Mutating an antibody Fv against a translation elongation factor-like protein

The target was a translation elongation factor-like protein from a Marinimicrobia bacterium, possibly just one domain of it. The site was a face of β-strands with its adjoining loops, offering a mixture of hydrophobic and polar side chains.

Target sequence: MKEEEIGYVSNFMGNISVVIIEMTSGTLETGDTVHFKGRTTDFSETVSSMQIDHESVDKVKKNDSLGLKVKNKVRKRDKVYKVVD

Starting heavy and light variable domains: VH: EVQLVESGPALVKPTQTLTLTCSFSGFSLSADDVIVSWIRQPPGKALEWLALIAVNPILDYITYSSSLKTRLTISKDTSKSQVVLTMTNMDPVDTATYYCARVVVNYEKKLGYIDLWGRGTLVTVSS VL: QPVLTQPPSASGTPGQRVTISCSGSSSYIGKGSVSWYQQVPGTAPKLLIYGGNKRASGVPDRFSGSKSATSASLAISGLQSEDEADYYCAAFPIEDILYLVFGGGTKLTVL

Backbone model:
Amino acid sequence: MKEEEIGYVSNFMGNISVVIIEMTSGTLETGDTVHFKGRTTDFSETVSSMQIDHESVDKVKKNDSLGLKVKNKVRKRDKVYKVVD
Amino acid sequence: EVQLVESGPALVKPTQTLTLTCSFSGFSLSADDVIVSWIRQPPGKALEWLALIAVNPILDYITYSSSLKTRLTISKDTSKSQVVLTMTNMDPVDTATYYCARVVVNYEKKLGYIDLWGRGTLVTVSS
Amino acid sequence: QPVLTQPPSASGTPGQRVTISCSGSSSYIGKGSVSWYQQVPGTAPKLLIYGGNKRASGVPDRFSGSKSATSASLAISGLQSEDEADYYCAAFPIEDILYLVFGGGTKLTVL
């Protein structure tokens, strides 16, 4: 399984299970699979919804800050990878 | 004591944009995990959810009623402890009492509910 | 079709037990978070029950809630004249998205 590092977690809103991701390279689209990886974190999820600057978006790119609803806990500074085929 | 108070015009003409403000005291918007929602109720009719904002210092998370999302904007003003709702292209069917409310969510415990309601403000859209 | 369905009215006499139902899909009821609100005419709604069966602070024990996969229920025992109000169920399908839906409301009359 091939992965590209695309960003990192800048914050996690634990009560609503929303991660804030800072994009550092590449792109991310609805339907892509992301892999969160850190000291206590190792899981993958399908991107179902993303928000930039209070708007729902289907695609994000380098230097975007996005909110993404996730099913599992993440921590600040966890790395974010995009699964590529 | 925690309070929410709605303010805005009592009367709006058709096609105008409505701006409502929710002012609150007894808690801070700069704290993490503050969630505020707007709900409306036409006279004699059911409650209808409009929008929700989950406030975060880095990036807020916002949801809208799917049927009204093209007409709604929700935002915050942390310095004034306020949440603002804007609704465009008002029509007589939008006549309602508008409420702001504080929402509690805990994803791990599968809990979501409104624990505090404002007293509401009646907005009449003239014919 | 409404996402959450309530009977439009219910009635009882003082001292009786009344049950108000709220039905919907399992994504809203069984898997979601159900809450109940009381609205006395001319006032804002007030939280009664959250999480399907938990009473909010200050709510008398005679109010209780329960739910199954597709139905939630509010029960009021020892009915009193001040219980005459509109009652709304609401659901938060927080596992999927951060959205809230309300039932159509039930007008409770105390005879």

All structures and outcomes here were computed by a structure prediction model, and real binding may differ. Numbering runs sequentially along each chain rather than following an antibody scheme. Binder residues are labelled heavy or light, and all others belong to the target. Each candidate was built from and compared with the baseline, the best design up to that point.

1. When light Asp96Gly was introduced, binding was predicted to weaken. The aspartate in CDR-L3 had only grazed target Lys69. The glycine made a backbone hydrogen bond to that lysine, and heavy Tyr107 also came against it. These gains did not explain the decline, though glycine may have loosened the loop. The baseline was unchanged.

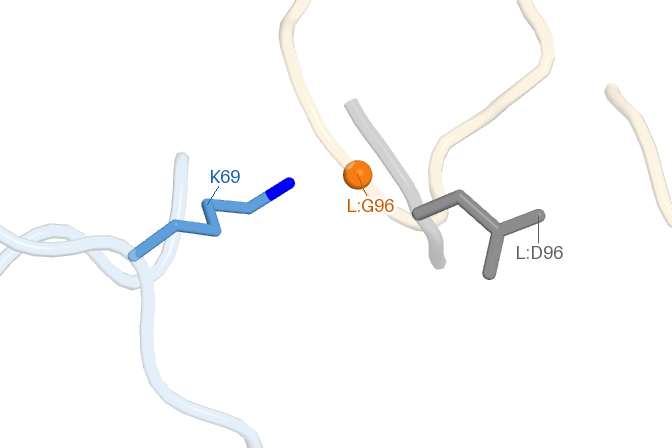
Light Asp96Gly beside target Lys69, with the old side chain in gray, the new residue in orange and the target in blue. Here and below, any dashes link polar atoms that lie close in one sampled model; the text follows the consensus of the predictions, so the two can differ.

2. With heavy Asp33Tyr, predicted binding went down. The aspartate in CDR-H1 had hydrogen-bonded to target Asn15. Tyrosine rested against Met13 and Asn15 without that bond. Heavy Tyr107 gained contact with Lys69, but heavy Asp60 lost its hydrogen bond to His54. The extra ring surface apparently did not repay the lost polar contacts, and the mutation was dropped.

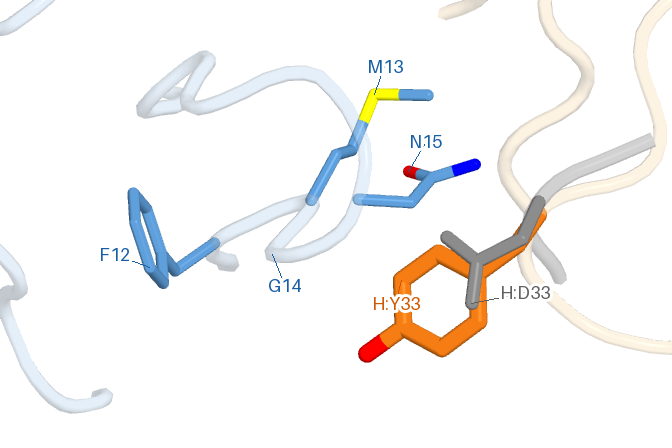
Heavy Asp33Tyr with target Phe12, Met13, Gly14 and Asn15.

3. With heavy Ile58Leu and light Leu98Lys together, modelled binding came out much weaker than for the baseline. Heavy Ile58 in CDR-H2 had lain against target Ser10, Asn11 and Ile20, while light Leu98 in CDR-L3 had covered Ile16. The candidate could not be placed reliably on the target and was discarded. A charge beside hydrophobic Ile16 was a plausible cost, as was leucine's different branching, but the two could not be separated.

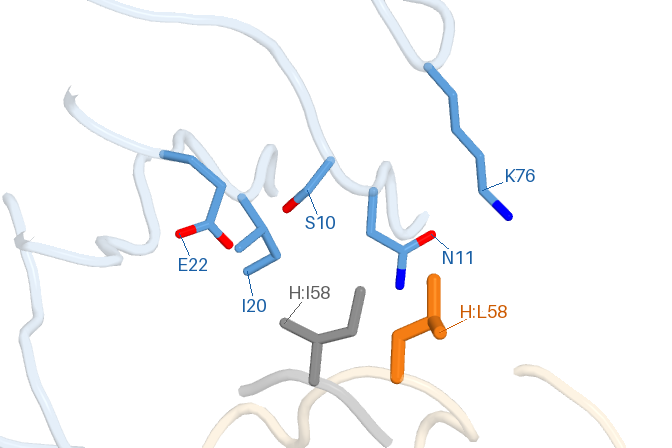
Heavy Ile58Leu with target Ser10, Asn11, Ile20 and Glu22.

4. In the heavy Tyr107Gly candidate, the predicted interaction with the target suffered. This CDR-H3 tyrosine had formed a backbone-to-backbone hydrogen bond with target Asn15 and leaned on Ser17 and Lys71. With glycine, the model found no dependable arrangement of the complex. Glycine can still make backbone bonds, so the likelier costs were the missing ring and a floppier loop. Tyrosine was retained.

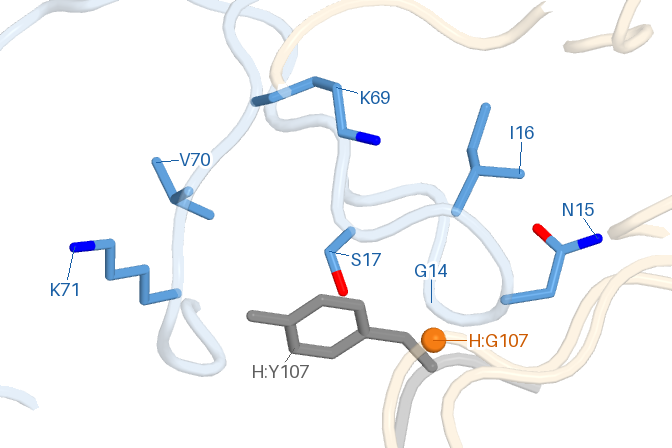
Heavy Tyr107Gly near target Asn15, Ser17 and Lys71.

5. With heavy Asn56Phe and heavy Tyr61Arg, the binder was predicted to hold the target far less firmly. In CDR-H2, the asparagine had hydrogen-bonded to target Asn11 and touched Met13. The tyrosine had lain over Val18 and Gln51 and hydrogen-bonded to Ser49. The new complex was too uncertain to read contacts from. Phenylalanine cannot replace the asparagine's bond, and arginine brings charge to a partly hydrophobic patch, so either could have been responsible. Neither was kept.

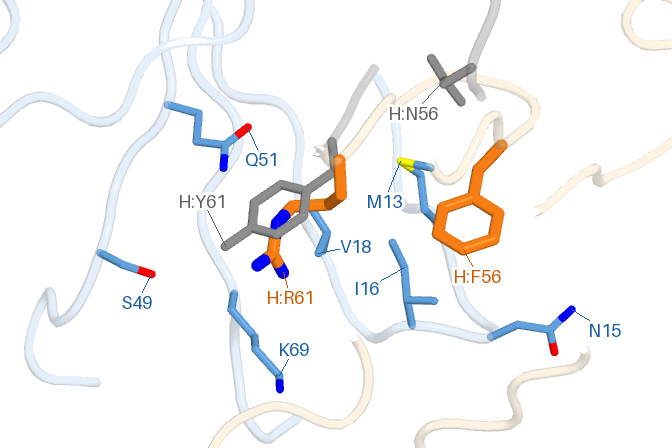
Heavy Tyr61Arg and Asn56Phe laid onto the earlier design's pose, with target residues including Met13, Val18, Ser49 and Gln51.

6. When heavy Tyr61Trp was introduced, binding was predicted to improve. Tryptophan gave up the hydrogen bond to target Ser49 but spread across Ile16, Val18, Ser49, Met50, Gln51, Gly67, Leu68 and Lys69. Heavy Leu59 also reached Ser65. The larger indole ring probably suited this patch because Gly67, having no side chain, leaves room for a broad, flat group. This candidate became the baseline.

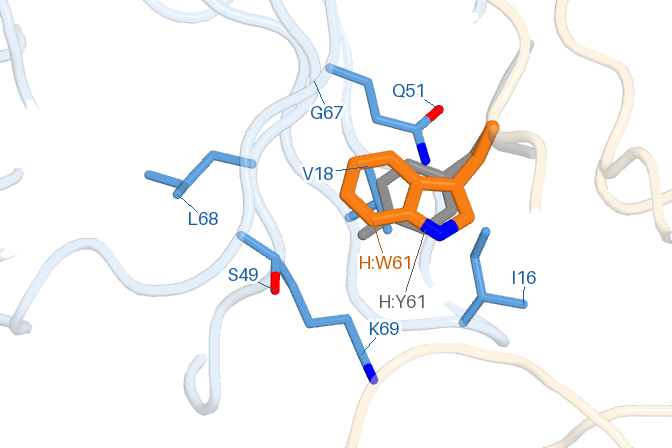
Heavy Tyr61Trp with target Ile16, Val18, Ser49, Gln51, Gly67, Leu68 and Lys69.

7. With heavy Asp60Glu, computed binding dropped. The CDR-H2 aspartate had hydrogen-bonded to target His54, whereas glutamate only touched it. Heavy Ala54 gained contact with Ile16 and heavy Leu59 with Met13. However, heavy Asn56 lost its bond to Asn11, heavy Ile58 left Ser10 and heavy Asp33 no longer rested on Asn15. Since the charge was the same, the extra methylene probably upset the loop's fit. Aspartate stayed.

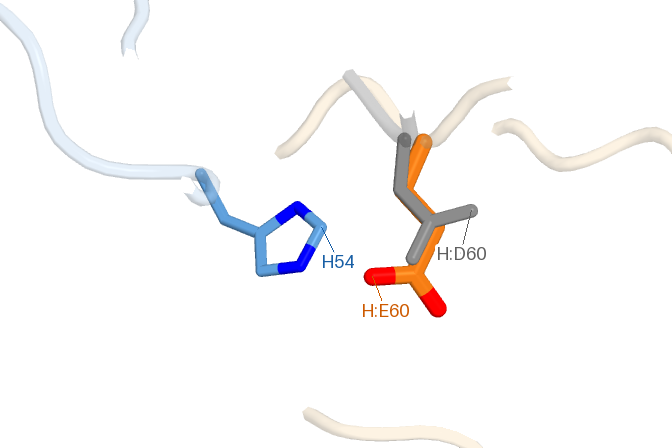
Heavy Asp60Glu beside target His54.

8. With light Asp96Ser, modelled binding came out about equal to the baseline, which therefore stood. Serine, like aspartate, only brushed target Lys69. The negative charge thus seemed dispensable, and the earlier glycine result more likely reflected backbone freedom than a lost attraction to the lysine.

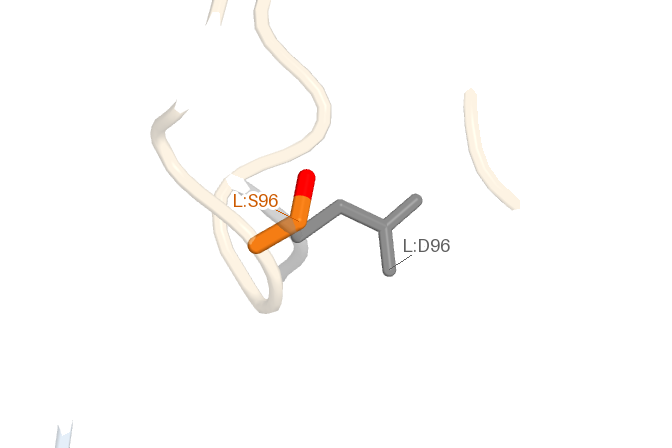
Light Asp96Ser, with no target residue close enough to be drawn.

9. In the candidate combining heavy Val105Ile and light Phe92Leu, the predicted interaction benefited. Heavy position 105 in CDR-H3 touched target Ile16 before and after, while light position 92 in CDR-L3 had no lasting target contact in either form. Light Leu98 picked up Lys69, and heavy Trp61 lost Met50. Isoleucine may have fitted Ile16 more snugly, or leucine may have helped the light loop settle, but neither was tested alone. Both entered the baseline.

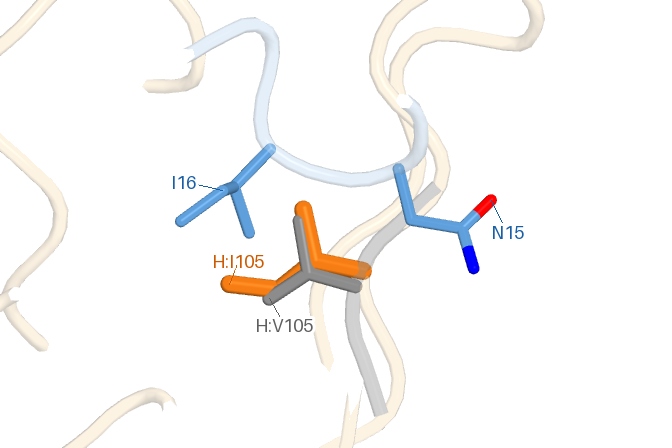
Heavy Val105Ile with target Asn15 and Ile16.

10. With light Pro93Gly, the binder was predicted to hold the target more firmly. Neither residue made steady contact with the target from this CDR-L3 position. Elsewhere, heavy Asn56 reached Ile20 and heavy Glu108 met Lys73. Heavy Asp33 lost its hydrogen bond to Asn15, and Lys69 lost both a backbone bond from light Asp96 and its contact with light Leu98. The effect was presumably indirect, with removal of the rigid proline letting the loops reseat. The mutation was carried forward.

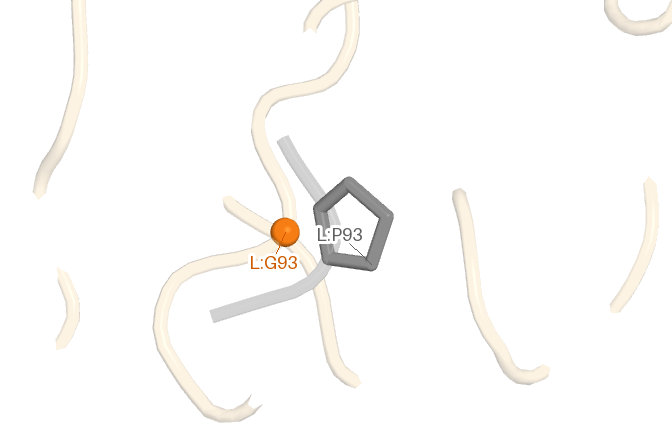
Light Pro93Gly, with no target residue near enough to be drawn.

11. When heavy Leu59Phe was introduced, binding was expected to stay about the same. The CDR-H2 leucine had touched target Ile20, Ser65 and Leu66, while phenylalanine touched Ile20, Gln51, Leu66 and Gly67. Heavy Trp61 regained Met50, but heavy Asn56 and heavy Ile58 both left Ile20. The larger ring seemed to redistribute packing without adding to it, and the baseline kept leucine.

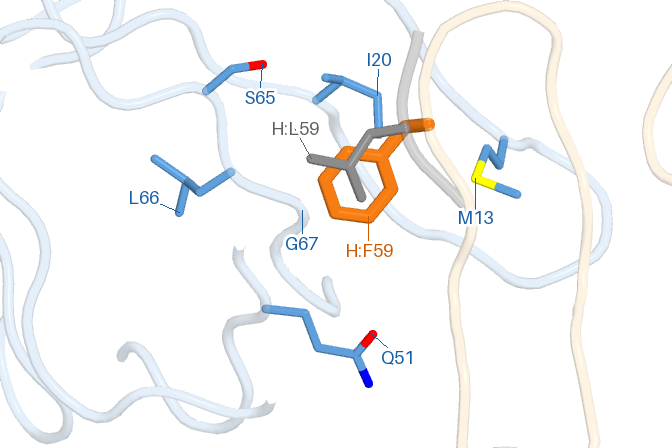
Heavy Leu59Phe with target residues including Ile20, Gln51, Ser65, Leu66 and Gly67.

12. With heavy Trp61Tyr and heavy Ile105Val, both returns to starting residues, predicted binding fell sharply. Tyrosine kept target Ile16, Val18 and Gln51 and added Met13, but gave up Ser49, Gly67 and Lys69. Valine still touched Ile16. Heavy Leu59 lost Ser65, and heavy Glu108 lost Lys73. The result agreed with the benefit seen for tryptophan alone, although valine's share was unknown. Neither reversion was adopted.

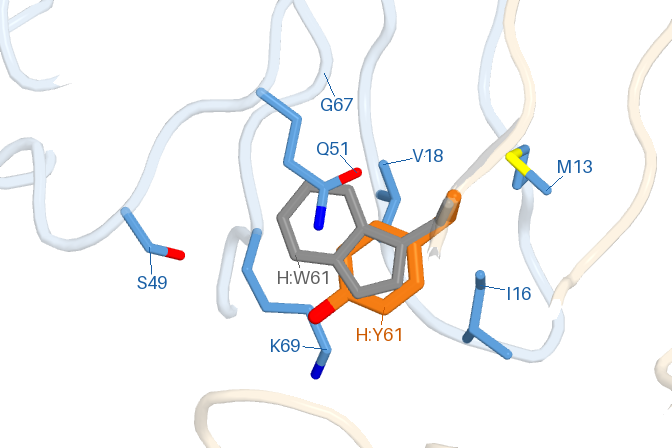
Heavy Trp61Tyr with target residues including Ile16, Val18, Ser49, Gln51, Gly67 and Lys69.

13. With heavy Asp33Pro, modelled binding came out weaker than for the baseline. By now the aspartate only skimmed target Asn15, and proline did likewise. Heavy Trp61 gained Met50, while heavy Glu108 lost Lys73. The local contacts explained little. Since tyrosine had also fared worse here, aspartate may have helped to shape CDR-H1, and it was retained.

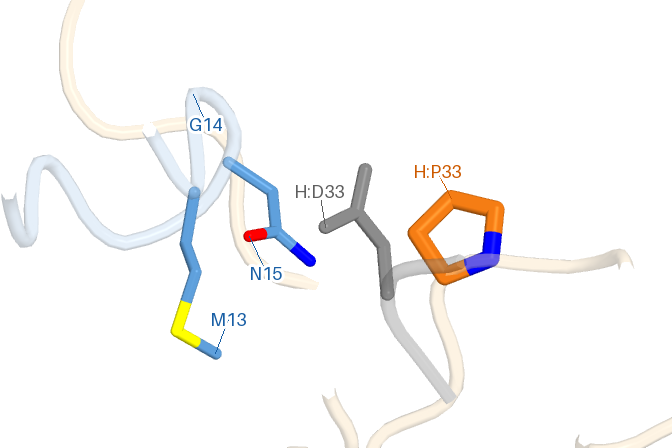
Heavy Asp33Pro with target Met13, Gly14 and Asn15.

14. In the candidate carrying heavy Ala54Val and heavy Ile105Tyr, the predicted interaction suffered greatly. The CDR-H2 alanine had sat just within reach of target Met13 and Ile16, and valine pressed against Ile16. Tyrosine kept the isoleucine's contact with Ile16 and added a hydrogen bond to Lys69. Yet heavy Asn56 lost Ile20, heavy Ile58 lost Ser10 and heavy Leu59 lost Ser65. The combined bulk around Ile16 may have pushed CDR-H2 off the strands. The pair was set aside.

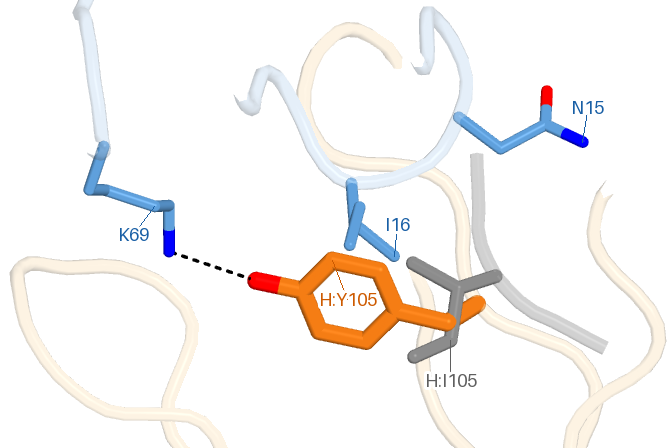
Heavy Ile105Tyr with target Asn15, Ile16 and Lys69.

15. With heavy Asn56Met and heavy Tyr107Asn, the binder was predicted to hold the target much less firmly. Methionine touched target Met13 and Ile16, giving up the Asn11 hydrogen bond and the Ile20 contact. The new asparagine kept the backbone bond to Asn15 and the contact with Ser17, but lost Lys71. Light Leu98 gained Lys69, while heavy Ile58 left Ser10 and Ile20 and heavy Leu59 left Ser65. Either mutation could have contributed, and the baseline stood.

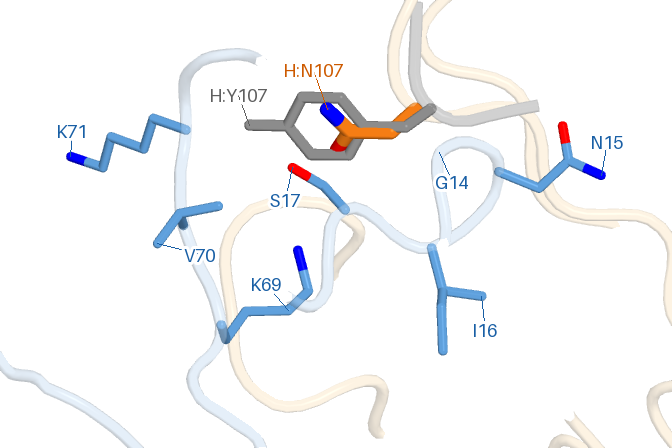
Heavy Tyr107Asn with target residues including Asn15, Ser17 and Lys71.

The best design overall was candidate 10, carrying heavy Tyr61Trp, heavy Val105Ile, light Phe92Leu and light Pro93Gly. Its interface was modelled with confidence, and its predicted binding was far better than that of the starting design.

Final sequence: VH: EVQLVESGPALVKPTQTLTLTCSFSGFSLSADDVIVSWIRQPPGKALEWLALIAVNPILDWITYSSSLKTRLTISKDTSKSQVVLTMTNMDPVDTATYYCARVVINYEKKLGYIDLWGRGTLVTVSS VL: QPVLTQPPSASGTPGQRVTISCSGSSSYIGKGSVSWYQQVPGTAPKLLIYGGNKRASGVPDRFSGSKSATSASLAISGLQSEDEADYYCAALGIEDILYLVFGGGTKLTVL

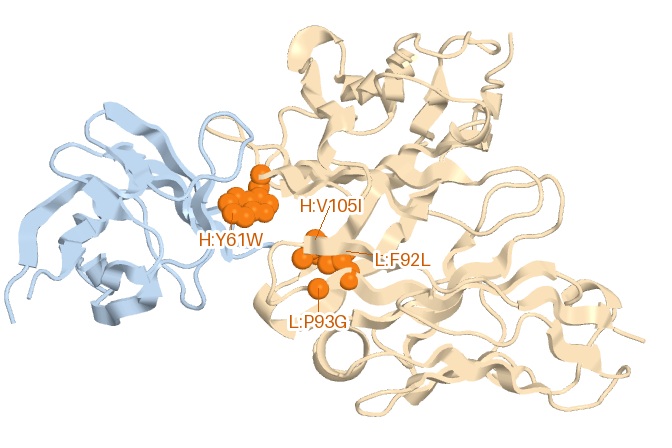
The whole final complex, with the target in pale blue, the binder in pale orange and the side chains that differ from the start as orange spheres.

Against this target, the predictions favored CDR-H2 lying across the strands, with a broad tryptophan at heavy 61 over target Val18, Gly67 and their neighbors. Hydrophobic residues at heavy 58 and 59 covered Ile20, and position 59 accepted leucine or phenylalanine. Short polar side chains supplied hydrogen bonds, from heavy Asn56 to Asn11 and from heavy Asp60 to His54. Backbone bonds joined heavy Ile62 to Gln51 and light Ile94 to Lys69.

Around the target's loops, the favored design set aliphatic heavy Ile105 and light Leu98 against Ile16. It kept the ring of heavy Tyr107 by Ser17 and Lys71, and paired heavy Glu108 with Lys73 in a salt bridge. Away from direct contact, glycine was preferred to proline at light 93.

The predictions argued against lengthening heavy Asp60, putting tyrosine or proline at heavy 33, and using glycine at heavy 107 or light 96. Crowding Ile16, replacing heavy Asn56 with a hydrophobic residue, and placing positive charge at heavy 61 or light 98 also looked unfavorable, although each was seen only in paired mutations.